The binder covers an exposed strand of a Pseudomonas thioesterase and the face of the helix beside it. The strand offers backbone hydrogen bonds, and the surrounding side chains mix nonpolar patches with charged and polar groups. The binder is a 66-residue miniprotein that lays its second strand along the target's strand and rests its first helix against the target's helix.

Target sequence: MSNLLEFRFFVEPSWMDNYGHMTATRYVTVFDDCSIKLLKFYGLGKDYQQKSNCGFFTVDLRTQFLRELKEGEPLVVTARIVEVGHKKVITYYEMIRQSDNTLAATHAQITVHVDLQTRRSIPMPETARVTLEEALQEHSESPLPGDIFSSMLSEKS

Starting binder sequence: MSRNLPLSVVLKLKTPKDYPEAVEEFLDDLEERGLGDFKSLTVKVKWDRNDGGDPSWYLDIEVELR

Folding the sequences together gives this model.
């Protein structure tokens, strides 16, 4: 039914703050890990980096913390492509507590394709862009919250 | 009009890959100081190639508290 990527986690004991809730840094770390997994799923992970000497760098992100999470809670993070440009990709993630399907956090991210030798942004190869555009089309069949990205979407190139 | 002033910092990075650790340190410091009831986090990594010999990546971190 879902055409989005899904990544599953359990809230680990080591992720807790002094109040017994998942620390903000762990929300961010989980989302960052999901962004890496998304690129790997589309063939743009470490193997791509080694073959092309290019990679994707985060240049903008926004995380919203909506609910506290406790140790042992099962999580799913949905991940989707929202926009594909010549040099950049905008992705969106939702962290859902599976016990009651509560939205615990949201995350939006802009990554830029970079030549690792020169450290300059460059257009991605057409094959990579087509792959991501096909994924974007597939993901667009699921509804996207309308107001979360307004400032980020206005910054697209 | 807003009465909520976000907590923010601008940091210099040697590489954009360092941004997660820098964000972690900033957020951990805020939590240790009792300022950890976060509503949202915004991070921008600015890439600027300076011909004048001080090229750097700048990390703008902004946290909104509840």

All structures here are predicted, and every binding outcome is inferred from them rather than measured. Each variant is built from, and compared with, the best design so far, called the working design.

## Variant 1: K14D/K39G/L41Q/V43L

It seems that K14D/K39G/L41Q/V43L, placed in the starting design, is unfavorable to predicted binding. Binder residues Lys39, Leu41 and Val43 originally form backbone hydrogen bonds with target Phe65, Thr63 and Leu61, respectively, while Lys14 has no stable contact. Leu41 also nestles against target Val28, Leu61 and Phe65.

The variant cannot be placed reliably on the target. A polar glutamine in that greasy patch could be responsible, as could a flexible glycine in the strand, but the four changes cannot be separated. None is kept.

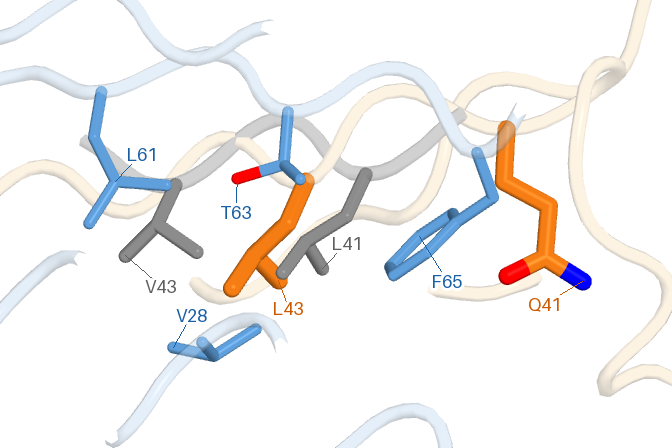
V43L and L41Q overlaid on the earlier pose, with old side chains in gray, new ones in orange, and target Val28, Leu61, Thr63 and Phe65 in blue. Throughout, dashed lines are the polar contacts of just the one model drawn; the description keeps to bonds found in a majority of the models.

## Variant 2: V45F/R66I

Here V45F/R66I lowers predicted binding. Val45, on the binder's pairing strand, touches target Thr58 and Val59 and bonds to the Val59 backbone. Arg66, the binder's last residue, hydrogen-bonds to the backbone of target Phe65. Isoleucine's side chain cannot make such a bond, and phenylalanine needs more room than valine. With no dependable pose, either could matter, and both are dropped.

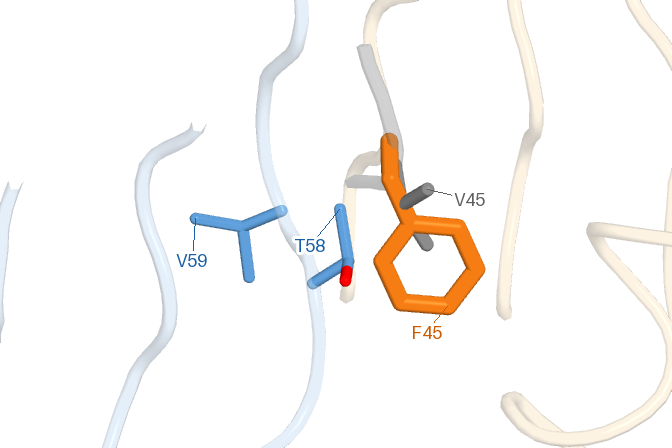
V45F overlaid on the earlier pose, beside target Thr58 and Val59.

## Variant 3: V45W

V45W is roughly neutral for predicted binding. The binder's new tryptophan keeps the backbone bond and packing with target Val59 but loses the contact with Thr58. The position apparently tolerates a large ring without profiting from it, so bulk alone is a poor explanation for the previous variant. Val45 stays.

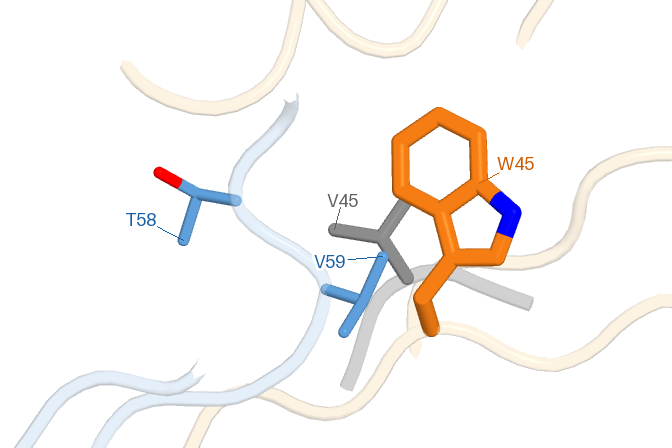
V45W with target Thr58 and Val59.

## Variant 4: S40E

In the working design, S40E appears favorable to predicted binding. Ser40, on the binder's pairing strand, touches only target Gln64. The longer glutamate hydrogen-bonds to Gln64 and also reaches target Arg62, lying against it and forming a salt bridge. Strand side chains alternate in direction, so position 40 can serve these polar partners while its neighbor Leu41 faces the nonpolar patch. S40E is carried forward.

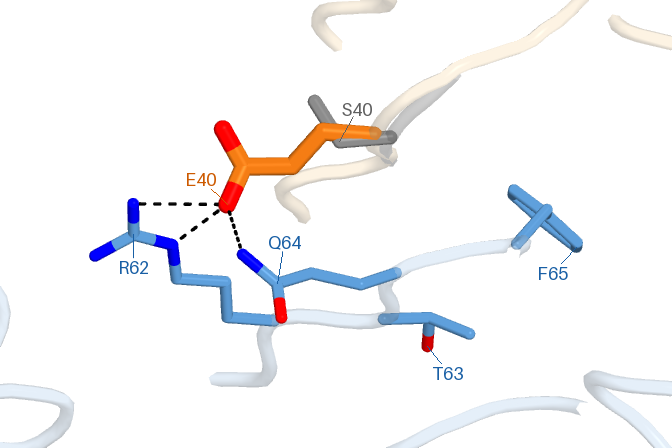
S40E with target Arg62, Thr63, Gln64 and Phe65.

## Variant 5: L41A

Here L41A sharply lowers predicted binding. Binder Leu41 sits among target Val28, Leu61, Thr63 and Phe65, spanning the target's helix and strand. Alanine could still make the backbone bond to Thr63, yet no convincing pose emerges. This suggests that the nonpolar bulk of leucine is itself needed, and Leu41 stays.

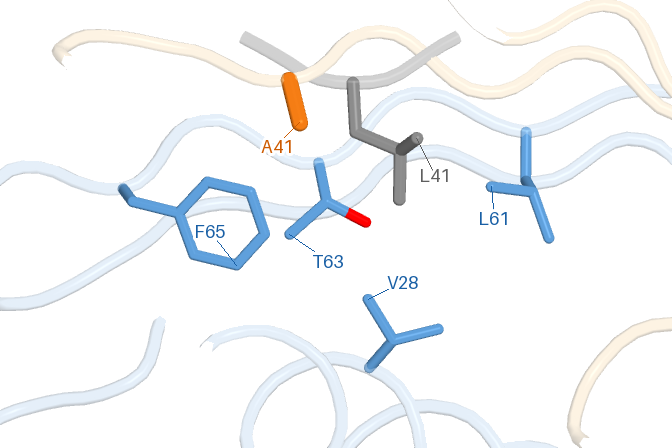
L41A with target Val28, Leu61, Thr63 and Phe65.

## Variant 6: Y19F

Y19F is strongly unfavorable for predicted binding. Tyr19, in the binder's first helix, rests on target Thr58 and Leu61 and hydrogen-bonds to Asp32. Phenylalanine keeps the ring and lacks only the hydroxyl, but the binder no longer settles into a reliable position. The bond to Asp32 is therefore probably an anchor, and the tyrosine is retained.

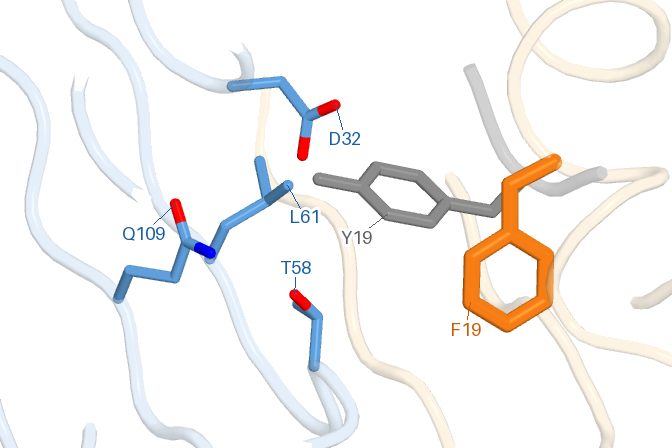
Y19F overlaid on the earlier pose, near target Asp32, Thr58, Leu61 and Gln109.

## Variant 7: P20L

It seems that P20L, added to the working design, favors binding in the model. Pro20, in the binder's first helix, only grazes target Asp32, whereas leucine packs against it. Elsewhere, binder Lys44 switches its salt bridge from target Glu155 to Asp60. The gain may come from closer packing next to the Tyr19 hydrogen bond, though the switch could also contribute. P20L is carried forward.

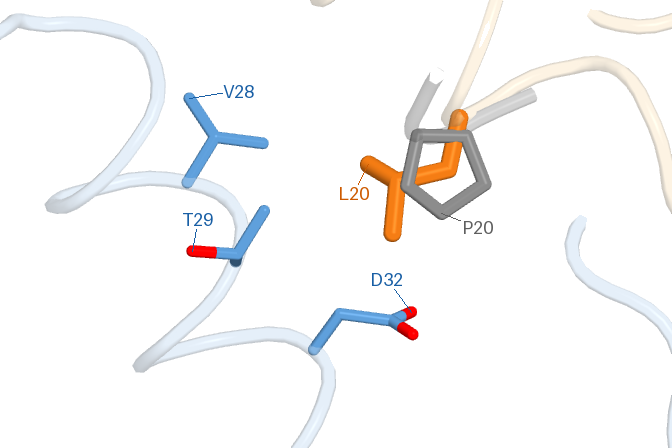
P20L with target Val28, Thr29 and Asp32.

## Variant 8: E24Y/K44W

Here E24Y/K44W greatly reduces computed binding. Glu24 in the binder's helix leans on target Thr25, and Lys44 in its strand pairs with target Asp60. Replacing both with large aromatics leaves no trustworthy pose. Tryptophan cannot form the salt bridge, and either ring might crowd the interface, but neither change is tested alone. Both are discarded.

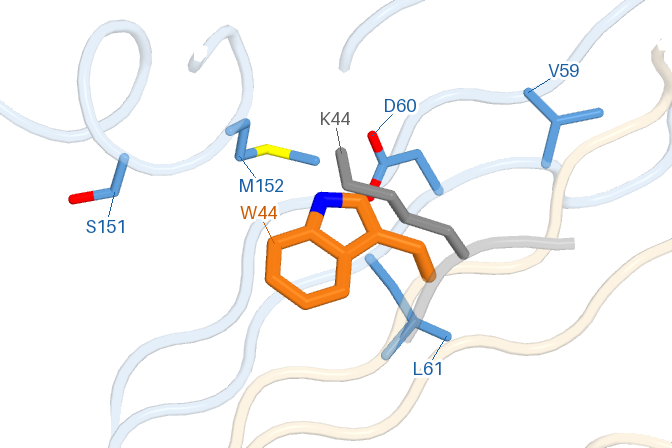
K44W with target Val59, Asp60, Leu61, Ser151 and Met152.

## Variant 9: D28T/F38D

D28T/F38D is highly unfavorable for modelled binding. In the working design, the binder's helix residue Asp28 hydrogen-bonds to target Thr25, and its loop residue Phe38 covers target Ala24 and Phe65. The variant's placement is uncertain. Putting a charge against that nonpolar surface is a plausible cost, although disturbing the bond to Thr25 may matter too. Neither change is kept.

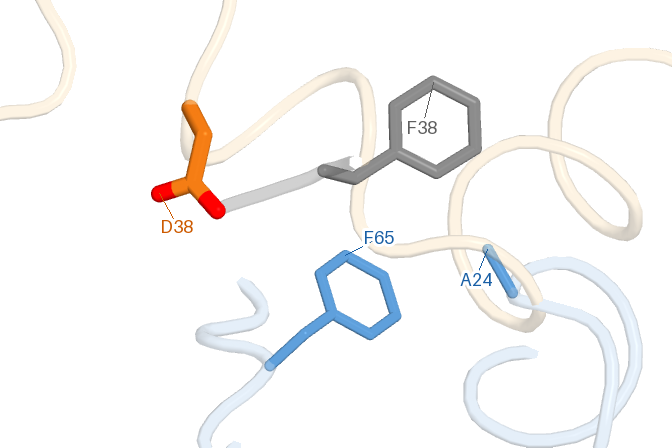
F38D overlaid on the earlier pose, beside target Ala24 and Phe65.

## Variant 10: L41S/K44N

Placed in the working design, L41S/K44N looks very unfavorable to predicted binding, and no reliable complex results. Serine is too small and polar to reproduce binder Leu41's packing with target Val28, Leu61 and Phe65. Asparagine lacks the charge that binder Lys44 offers target Asp60. Given L41A, losing the leucine could be enough, but the share of K44N is unknown. The pair is dropped.

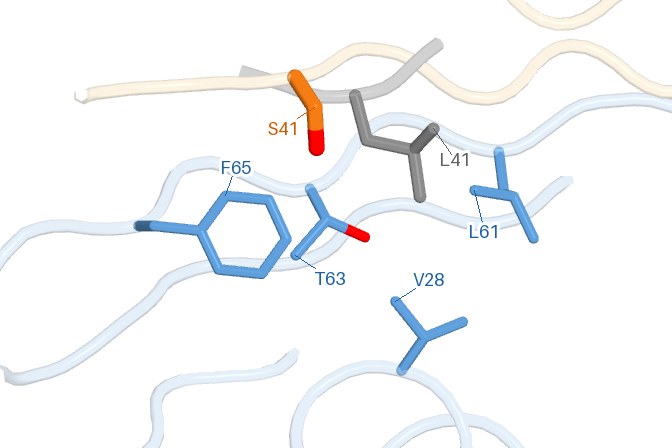
L41S overlaid on the earlier pose, among target Val28, Leu61, Thr63 and Phe65.

## Variant 11: K39N/E40L

Here K39N/E40L lowers expected binding steeply, again without a dependable pose. Binder Lys39 holds target Phe65 through its backbone, which asparagine could do in principle, though it is less suited to strands. Leucine cannot replace binder Glu40's salt bridge to target Arg62 or its hydrogen bond to Gln64. Either change might weaken this end of the pairing, and neither is adopted.

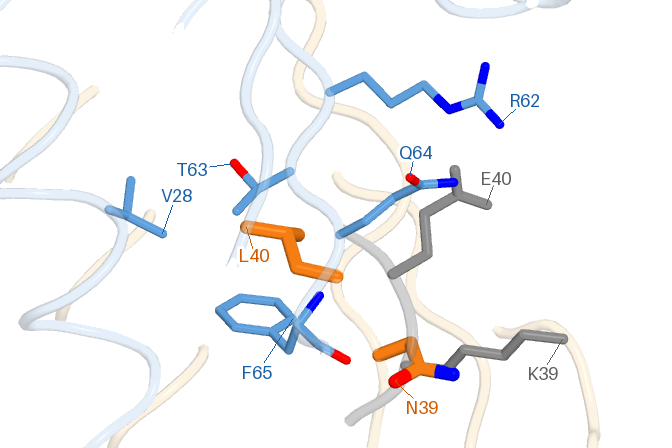
E40L and K39N overlaid on the earlier pose, with target Val28, Arg62, Thr63, Gln64 and Phe65.

## Variant 12: L27F/V45I

L27F/V45I is favorable for predicted binding. In the binder's helix, Leu27 touches only target Ala24 at this stage, while Phe27 reaches Ala24, Thr25 and Phe65. On the binder's strand, Ile45 keeps valine's backbone bond and packing with target Val59. Binder Asp28 loses its hydrogen bond to target Thr25.

The ring's wider coverage is the more visible gain, but a contribution from isoleucine cannot be excluded. Both changes are carried forward.

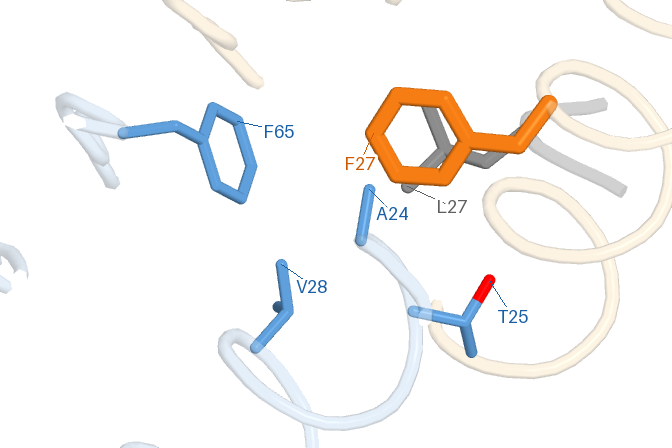
L27F with target Ala24, Thr25, Val28 and Phe65.

## Variant 13: L20F/F38Y

It seems that L20F/F38Y works against predicted binding. Binder Phe20 extends leucine's contact with target Asp32 to Val28 and Thr29, and binder Tyr38 still covers target Ala24 and Phe65. However, binder Phe27 loses touch with Phe65. The larger side chains may disturb the neighboring fit, so a residue that touches more of the target need not improve the design. Leu20 and Phe38 stay.

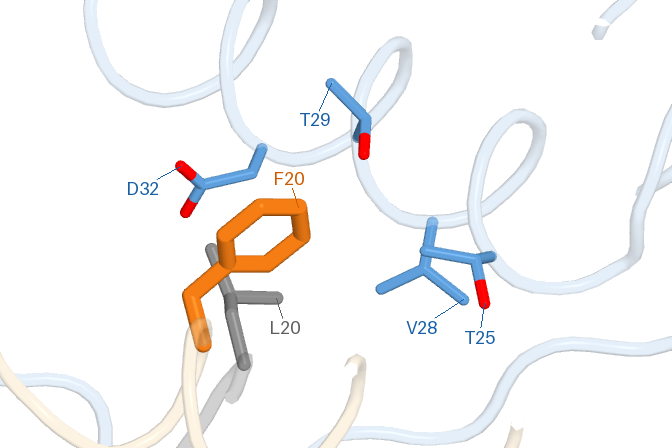
L20F with target Thr25, Val28, Thr29 and Asp32.

## Variant 14: P16K

Here P16K causes a large drop in predicted binding. Pro16, in the loop before the binder's first helix, lies against target Phe57. With lysine, the binder has no well-defined placement. Proline's rigidity may help shape this loop, and a positive charge may be unwelcome near target Arg119. Pro16 is retained.

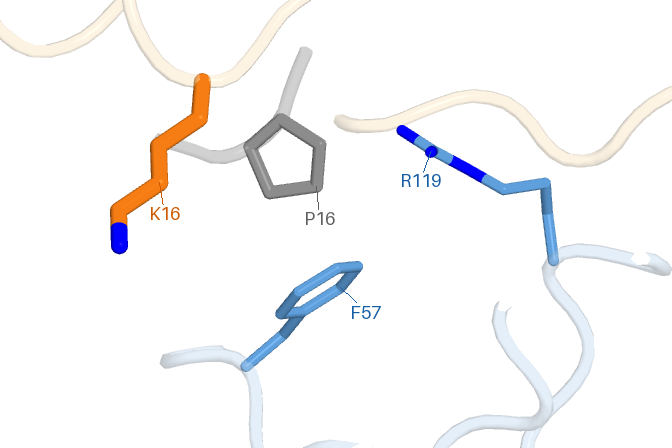
P16K overlaid on the earlier pose, near target Phe57 and Arg119.

## Variant 15: E31K/S56I

E31K/S56I is favorable for computed binding. Glu31 in the binder's helix has no lasting target contact, and lysine merely brushes target Thr23. Position 56, on the binder's third strand, makes no stable contact before or after. Binder Lys44 regains a salt bridge with target Glu155, but the contacts do not clearly explain the improvement. Both changes are carried forward.

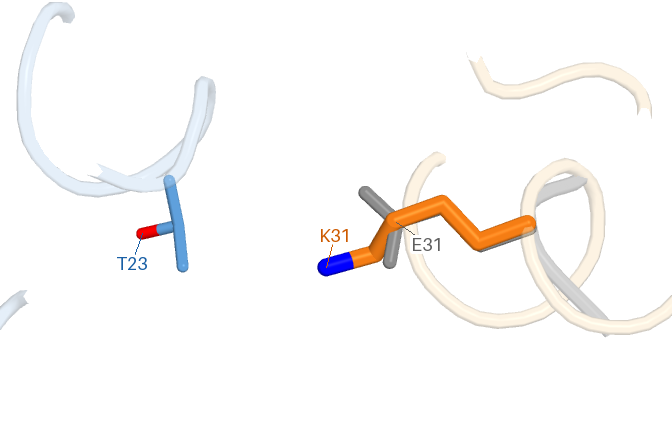
E31K with target Thr23.

## Variant 16: L13V/V23I/T42H/W47Y

Added to the working design, L13V/V23I/T42H/W47Y seems favorable to predicted binding. Binder positions 13 and 23 make no consistent target contact in either form. On the pairing strand, Thr42 only skims target Leu61 and Arg62, whereas His42 hydrogen-bonds to Asp60 and Arg62 and rests against the latter. Binder Trp47 has no steady partner by now, while Tyr47 meets target Phe57 and Arg119.

There are apparent costs. Binder Glu40 loses its packing and salt bridge with target Arg62, binder Pro16 leaves target Phe57, and binder Arg49 approaches the like charge of target Arg119. The new strand contacts may outweigh these, though no single change can be credited. All four are kept.

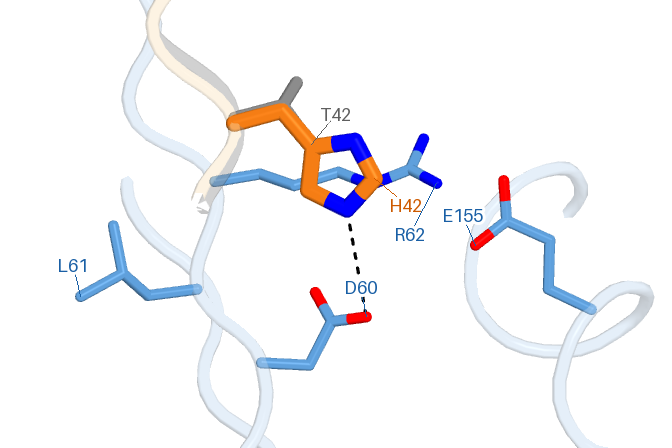
T42H with target Asp60, Leu61, Arg62 and Glu155.

## Variant 17: E40P

Here E40P drastically lowers predicted binding. Binder Glu40 lies against target Gln64, but with proline the binder adopts a different pose, in which position 40 meets target Ala24 and Phe65. Proline restricts the backbone and lacks an amide hydrogen, so it probably distorts the strand between two residues that pair with the target. Glu40 stays.

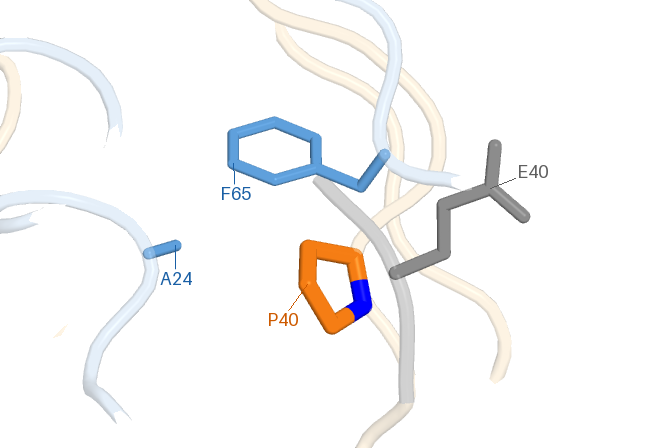
E40P with the old binder overlaid on the new pose, beside target Ala24 and Phe65.

## What this target wants

The best design overall is variant 16, which carries L13V/P20L/V23I/L27F/E31K/S40E/T42H/V45I/W47Y/S56I. Its predicted binding is far better than that of the starting design, and its interface is modelled with confidence.

Final binder sequence: MSRNLPLSVVLKVKTPKDYLEAIEEFFDDLKERGLGDFKELHVKIKYDRNDGGDPIWYLDIEVELR

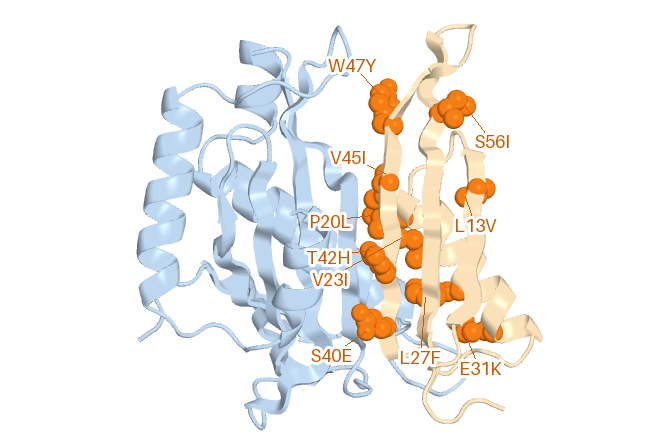
The final complex, with the target in pale blue, the binder in pale orange, and side chains that differ from the start as orange spheres.

The predictions favor a binder strand whose positions 39, 41, 43 and 45 pair with the backbone of target Phe65, Thr63, Leu61 and Val59. Single changes point to two binder side chains as anchors: Leu41, filling the nonpolar patch between the target's helix and strand, and Tyr19, offering its hydroxyl to target Asp32. They also support leucine at binder position 20, glutamate at 40 and proline at 16, although the last two lose some of their contacts in the final design.

Evidence from combined changes is less direct. It favors phenylalanines at binder positions 27 and 38 over target Ala24 and Phe65, a hydrogen-bonding histidine at 42 facing target Asp60 and Arg62, and tyrosine at 47 against target Phe57 and Arg119. Binder position 45 is more forgiving, accepting valine, isoleucine or tryptophan.

The predictions argue against shrinking Leu41, removing the Tyr19 hydroxyl, putting lysine at 16 or introducing proline into the pairing strand at 40. More tentatively, they discourage polar or charged groups on the nonpolar patches, nonpolar replacements for residues that form salt bridges, and extra bulk at binder positions 20 and 38 together.